# Reshaping a nanobody against a butterfly MADF domain

The nanobody covered a mostly helical surface of a MADF domain-containing protein from Papilionoidea, where isoleucine and valine side chains lay among acidic residues and lysines.

Target sequence: MAKWSEDKTIKFVSEYVVHKCLWNFKNHLYKNKQARHSSYTAIKEAMDIPGLDVNAVITEIKNIRSTYSQEVKKINDSMKSGAGADSIYRPSVKWFDILHDVLRSVNLENRRRVIWYDFFLT

Starting nanobody (VHH): EVQLVESGGGVVQPGGSLRLSCVASRITVSTYSIAWYRQTPGNQRDWLATILSNGNTYYADSVKGRFTVSRDNAKNTVYLQMNSLRPEDTALYYCRDYFENYWGQGTLVTVSS

Backbone model:
Amino acid sequence: MAKWSEDKTIKFVSEYVVHKCLWNFKNHLYKNKQARHSSYTAIKEAMDIPGLDVNAVITEIKNIRSTYSQEVKKINDSMKSGAGADSIYRPSVKWFDILHDVLRSVNLENRRRVIWYDFFLT
Amino acid sequence: EVQLVESGGGVVQPGGSLRLSCVASRITVSTYSIAWYRQTPGNQRDWLATILSNGNTYYADSVKGRFTVSRDNAKNTVYLQMNSLRPEDTALYYCRDYFENYWGQGTLVTVSS
């Protein structure tokens, strides 16, 4: 996939987060293939980028989620160093907080270590 | 049911200012990300600005430096302050809730000399 501007990536993440079946394992449609495909199609249509197809949308979601997981790991690793609150890693990708904002309730139930990052941002 | 109601639109000369309001009911604006979009006839809705639950803000390049999103939790309201308005800012403006994907009905801004 060609490299997108920061604004386009923010728009993409913003469209992704409104489709709970694509990321919320507690959503009743999480494993529903038709609902997931409809969500990918909706993202494609909202982005309105020539040549963007559903496969490219799926690939970009995988890239976004992989980057998100790496940023969460950096946060968690920085907490293990014992250097205190001022040295906790802060992600620089602007879309991280948009995705984190919707995932934190799921993260609170399964990945409590990321709660510490949210605490310092409030 | 969740409702988002935009207001504050109107007619203004280029270089002028307007403040839009997005009043929410049945959701708390500080719990979820709220965003502003705008739409011209025949086009998709364009993202403009987002305010996260933690208060951080993000802006599209086309409005950065001219528009400011803010929130008043006591009034359950998100604002869009629009300064240095240009004719290309003429559009129907919407607020959007990112968690439940609700949209308001929009408020019209017309910038013309």

Nothing was tested at the bench: all structures and effects on binding were computed predictions. Numbering ran sequentially along each chain, with no antibody scheme. Each design was made by mutating the current lead, the best nanobody up to that point.

## 1. p.Asn54Glu/p.Phe99Asn

With p.Asn54Glu/p.Phe99Asn, the design ranked level with the starting nanobody, which remained the lead. In CDR2, Asn54 had only grazed the target, whereas Glu54 formed a salt bridge with target Arg104. In CDR3, Asn99 still hydrogen-bonded to target Lys20 but lost the phenylalanine's packing against it. A gain may have offset a loss, or neither mattered much.

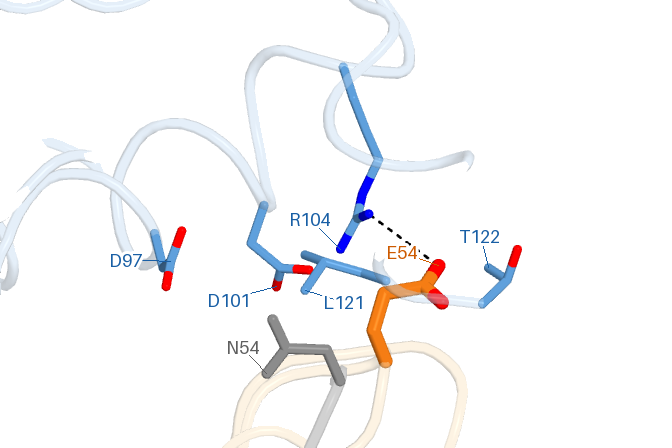
The p.Asn54Glu mutation, with the old side chain in gray, the new one in orange, and target residues including Asp97, Arg104 and Leu121 in blue. Dashes in these pictures mark polar contacts in a single prediction; a bond that most other predictions lack is treated as absent in the text.

## 2. p.Leu52Phe/p.Asn101His

The p.Leu52Phe/p.Asn101His design ranked far worse. Leu52 in CDR2 had rested on target Asp97 and Ile98, and Asn101 in CDR3 on target Val18. The bulkier rings may not have fitted, but the complex could not be modelled reliably, and neither mutation could be singled out.

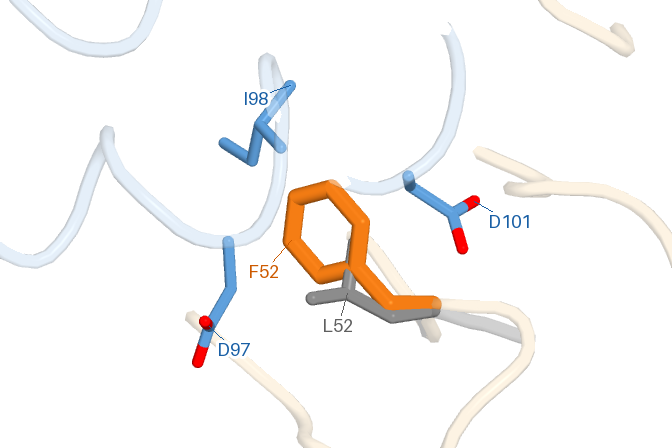
The p.Leu52Phe mutation overlaid on the lead's pose, near target Asp97, Ile98 and Asp101.

## 3. p.Asn54Ser/p.Tyr98Arg

Combining p.Asn54Ser/p.Tyr98Arg gave a far worse rank and no trustworthy binding pose. While the binder's Asn54 was peripheral, its CDR3 residue Tyr98 had hydrogen-bonded to target Ser14 and packed against target Val17, Val18 and Ile98. A charged arginine probably suited that greasy patch poorly, though it was not tested alone.

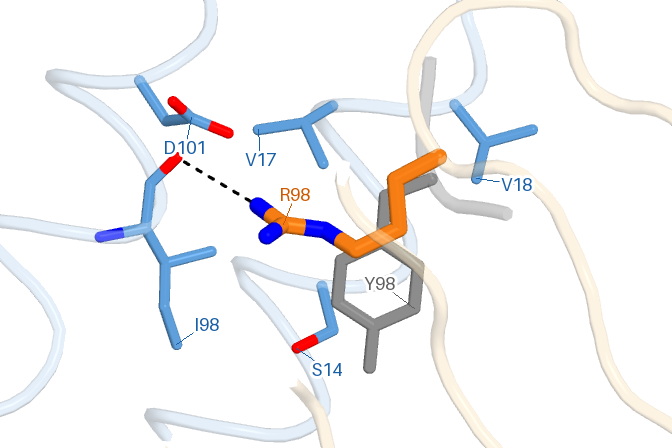
The p.Tyr98Arg mutation with target Ser14, Val17, Val18 and Ile98.

## 4. p.Asn101Met

On its own, p.Asn101Met ranked far worse. Methionine might have seemed a natural partner for target Val18, which the binder's Asn101 had touched, yet the nanobody could no longer be placed with confidence. Perhaps CDR3 needed a short polar residue here to hold its shape.

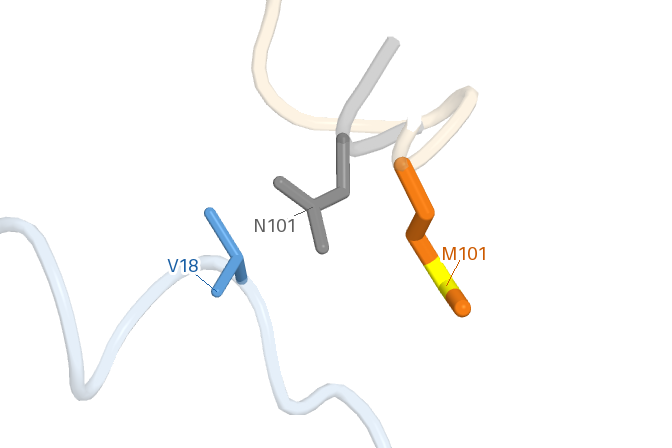
The p.Asn101Met mutation superimposed on the lead's pose, beside target Val18.

## 5. p.Tyr58Asp/p.Arg96Ser

The pair p.Tyr58Asp/p.Arg96Ser ranked far worse, leaving the pose uncertain. Tyr58 in CDR2 had lain against target Lys94 and hydrogen-bonded to target Asp97. Arg96 in CDR3 had formed a salt bridge with target Glu15 and touched target Val18. Removing both side chains plausibly loosened two loops at once.

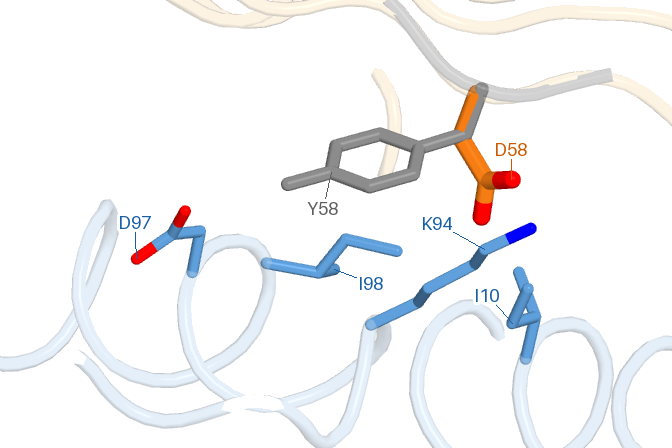
The p.Tyr58Asp mutation laid onto the lead's pose, with target Lys94, Asp97 and Ile98.

## 6. p.Ser33Asp/p.Tyr58Glu

The design carrying p.Ser33Asp/p.Tyr58Glu ranked far worse than the current lead. Ser33 in CDR1 had hydrogen-bonded to target Asp101, so both new carboxylates replaced partners of target aspartates. Charge repulsion was a reasonable suspect, although there was no dependable structure to show it.

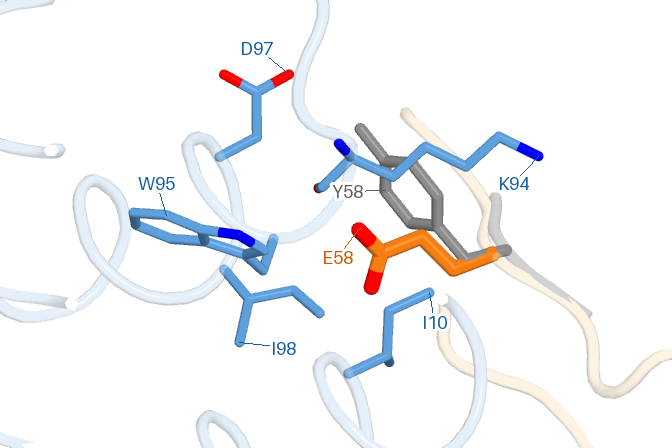
The p.Tyr58Glu mutation overlaid on the lead's pose, near target Lys94, Trp95 and Asp97.

## 7. p.Asn54Arg/p.Tyr98Ile

With p.Asn54Arg/p.Tyr98Ile, the nanobody ranked worse. Its Arg54 gained a salt bridge to target Asp97 but approached the like charge of target Arg104. Its Ile98 touched only target Val17, giving up the tyrosine's hydrogen bond and broader packing. Other contacts shifted too: binder Tyr37 gained a hydrogen bond to target Glu15, while binder Phe99 stopped packing against target Lys20. The CDR3 losses probably outweighed the gains.

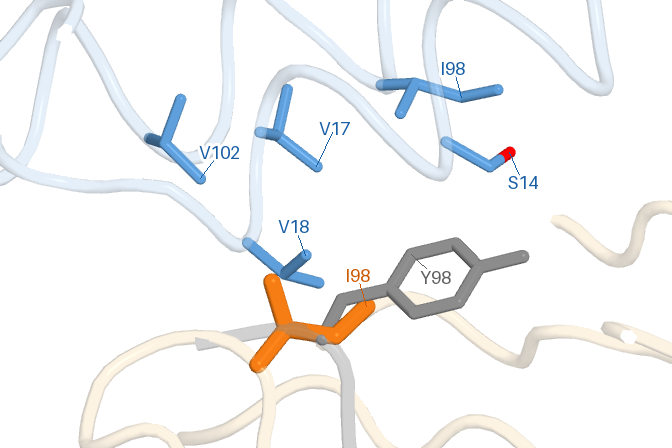
The p.Tyr98Ile mutation with target Ser14, Val17, Val18 and Ile98.

## 8. p.Ser33Lys/p.Tyr59Phe

A far worse rank followed p.Ser33Lys/p.Tyr59Phe. Lysine might have paired with target Asp101, but no convincing pose emerged. Since Tyr59 in CDR2 had only brushed target Asp7, lack of room at binder position 33 was a plausible, unproven explanation.

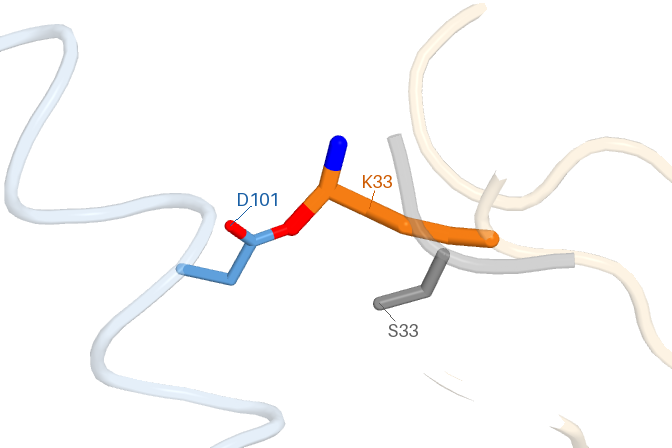
The p.Ser33Lys mutation beside target Asp101.

## 9. p.Tyr58Glu

Alone, p.Tyr58Glu ranked about the same as the current lead and was not kept. The glutamate still packed against target Lys94, but the hydrogen bond to target Asp97 gave way to a close approach of like charges. This tolerance suggested that design 6 had suffered from p.Ser33Asp, or from the combination.

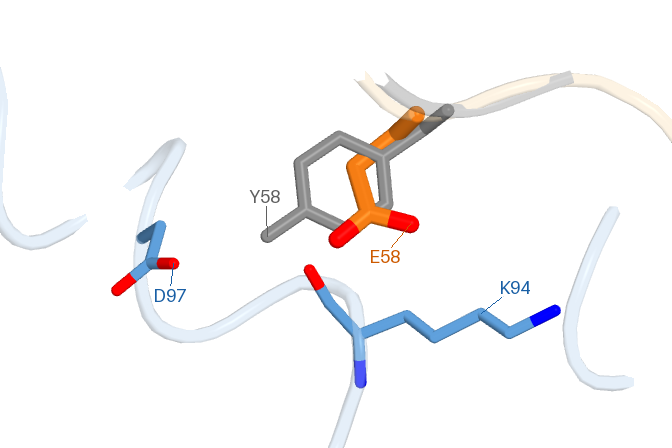
The p.Tyr58Glu mutation with target Lys94 and Asp97.

## 10. p.Tyr58Phe

The p.Tyr58Phe mutation left the rank essentially unchanged, and the lead stood. Without its hydroxyl, the ring simply leaned on target Asp97 and no longer on target Lys94, while binder Tyr98 lost its packing with target Val17. The hydrogen bond from binder position 58 thus appeared dispensable.

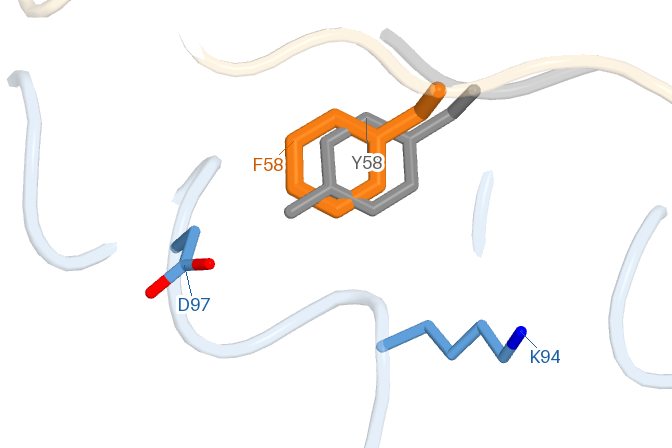
The p.Tyr58Phe mutation with target Lys94 and Asp97.

## 11. p.Ser53Arg/p.Tyr58Asp

Together, p.Ser53Arg/p.Tyr58Asp ranked far worse and yielded no reliable complex. Ser53 in CDR2 had hydrogen-bonded to target Asp101 and Arg104, and a long cation there might have crowded the site or repelled that arginine. However, p.Tyr58Asp had also been in design 5 and could have contributed both times.

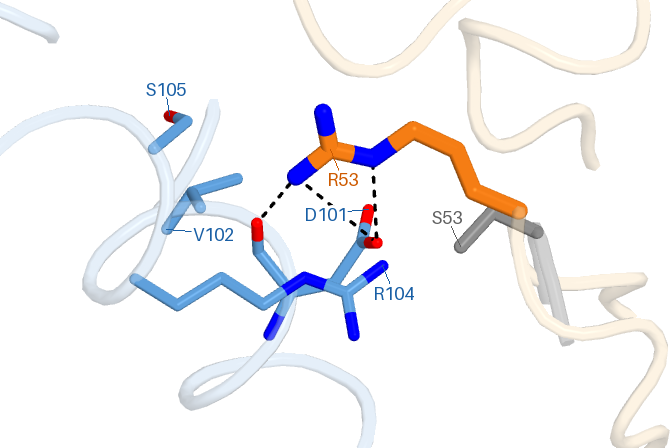
The p.Ser53Arg mutation near target Asp101, Val102, Arg104 and Ser105.

## 12. p.Tyr58Leu

The p.Tyr58Leu design ranked better and became the current lead. Where tyrosine had bonded to target Asp97, leucine packed against target Ile98. The binder's framework Arg45 also gained a backbone hydrogen bond with target Lys11. A branched aliphatic side chain apparently reached a hydrophobic partner that tyrosine, glutamate and phenylalanine had missed in the same background.

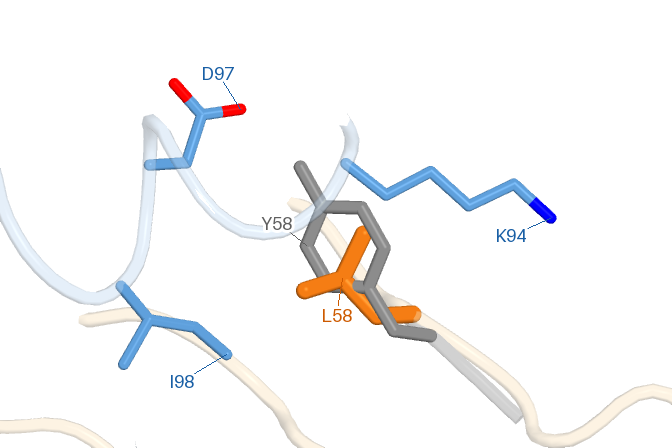
The p.Tyr58Leu mutation with target Lys94, Asp97 and Ile98.

## 13. p.Tyr59Asp/p.Asn101Ser

Adding p.Tyr59Asp/p.Asn101Ser made the design rank worse than the new lead. Binder position 59 stayed marginal, now skimming target Lys94 instead of Asp7, and binder Ser101 preserved the contact with target Val18. The contacts did not explain the decline.

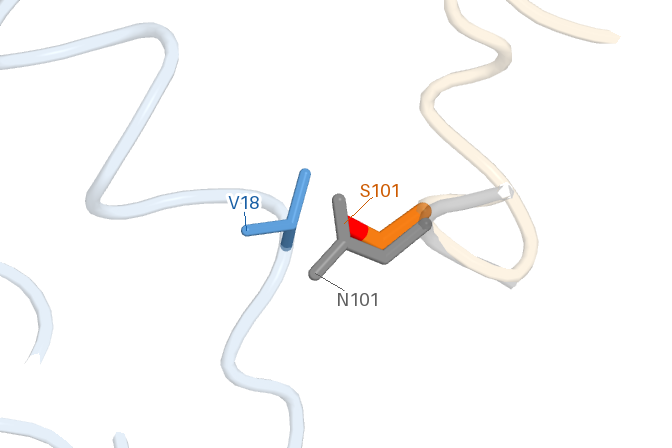
The p.Asn101Ser mutation beside target Val18.

## 14. p.Leu52Tyr

The single mutation p.Leu52Tyr ranked far worse. Tyrosine kept the leucine's contacts with target Asp97 and Ile98 and added target Asp101. Despite some gains elsewhere, binder Leu58 and Tyr98 both came off target Ile98, and the bond between binder Arg45 and target Lys11 disappeared. The large ring seemed to wedge its neighbours away, as phenylalanine may have done in design 2.

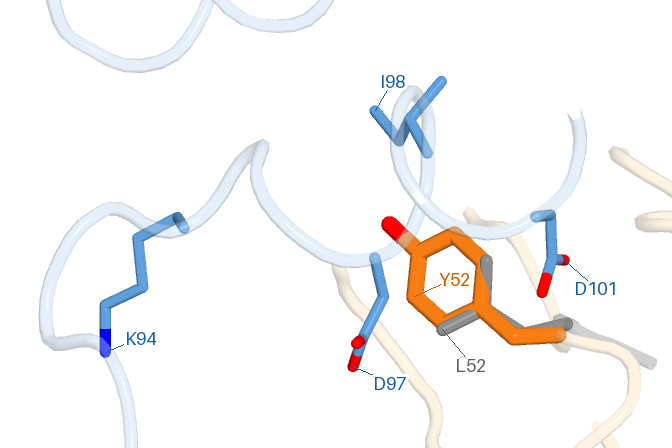
The p.Leu52Tyr mutation with target Lys94, Asp97, Ile98 and Asp101.

## 15. p.Leu52Ile/p.Ser53Pro

With p.Leu52Ile/p.Ser53Pro, the design ranked better, and both mutations joined Leu58 in the current lead. Binder Ile52 touched target Asp97, Ile98 and Asp101, as tyrosine had, but its neighbours kept their packing. Binder Pro53 traded a hydrogen bond to target Asp101 for packing against it. Binder Asn56 gained a hydrogen bond to target Asp97, while binder Ser33 lost a backbone bond with target Asp101. A snugger, perhaps stiffer CDR2 may have repaid the lost bonds, though the two mutations were not separated.

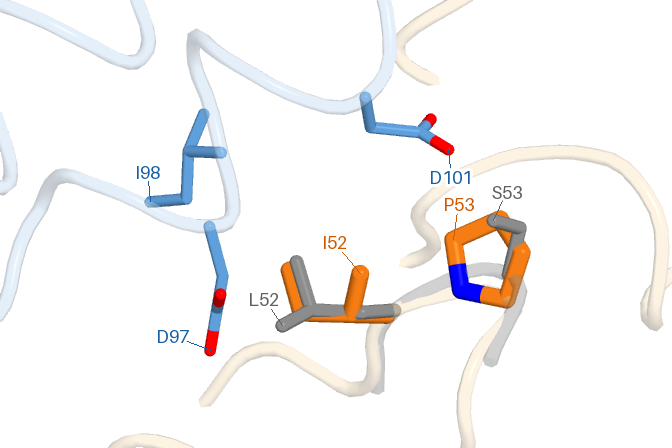
The p.Leu52Ile/p.Ser53Pro mutations with target Asp97, Ile98 and Asp101.

## 16. p.Tyr32Val/p.Leu58Ile

The p.Tyr32Val/p.Leu58Ile design ranked better and took over as the lead. Position 32 in CDR1 made no lasting target contact before or after. Binder Ile58 stayed on target Ile98 but dropped a contact that leucine had made with target Lys94 in the preceding lead. Elsewhere, binder Thr50 reached target Ile98, and binder Asp46 formed a salt bridge with target Lys11. Either mutation could have helped the nanobody settle differently.

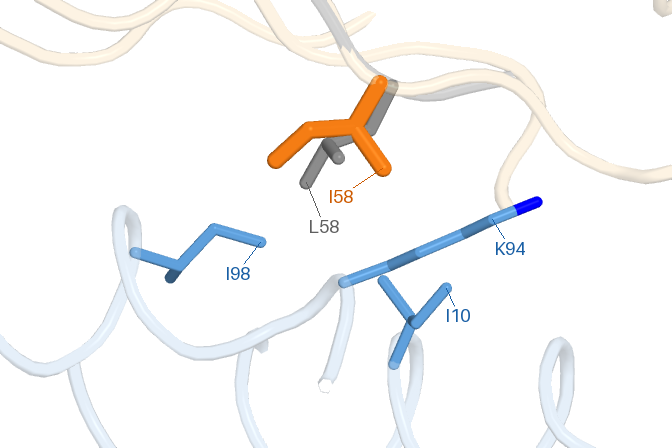
The p.Leu58Ile mutation with target Ile10, Lys94 and Ile98.

## The resulting nanobody

Design 16 was the best overall, carrying p.Tyr32Val/p.Leu52Ile/p.Ser53Pro/p.Tyr58Ile. It ranked far better than the start, and its interface was predicted with confidence.

Final sequence: EVQLVESGGGVVQPGGSLRLSCVASRITVSTVSIAWYRQTPGNQRDWLATIIPNGNTIYADSVKGRFTVSRDNAKNTVYLQMNSLRPEDTALYYCRDYFENYWGQGTLVTVSS

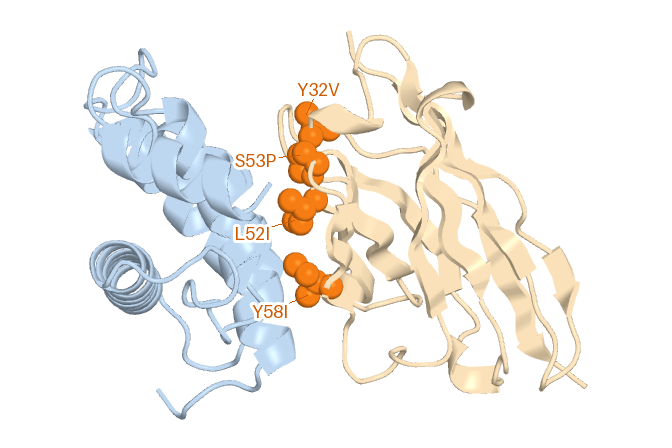
The whole final complex, with the target in pale blue, the nanobody in pale orange, and side chains that differ from the start as orange spheres.

## What this target wanted from a binder

The predictions favored compact hydrophobic packing around target Ile98, with branched aliphatic side chains at binder positions 52 and 58, accompanied by proline at 53 and valine at 32. They also favored keeping the original CDR3: Tyr98 across target Ser14, Val17, Val18 and Ile98, Arg96 paired with target Glu15, Phe99 and Glu100 at target Lys20, and Asn101 against target Val18. Framework residues Arg45, Asp46 and Trp47 extended the modelled interface around target Lys11.

The clearest things to avoid were tyrosine at binder position 52 and methionine at 101, each costly alone. Charges at binder position 33 and replacements of its Arg96 or Tyr98 also looked unfavorable, although they appeared only in paired mutations. Overall, the predictions favored side chains that fitted while preserving their neighbours' packing, even at the price of a hydrogen bond.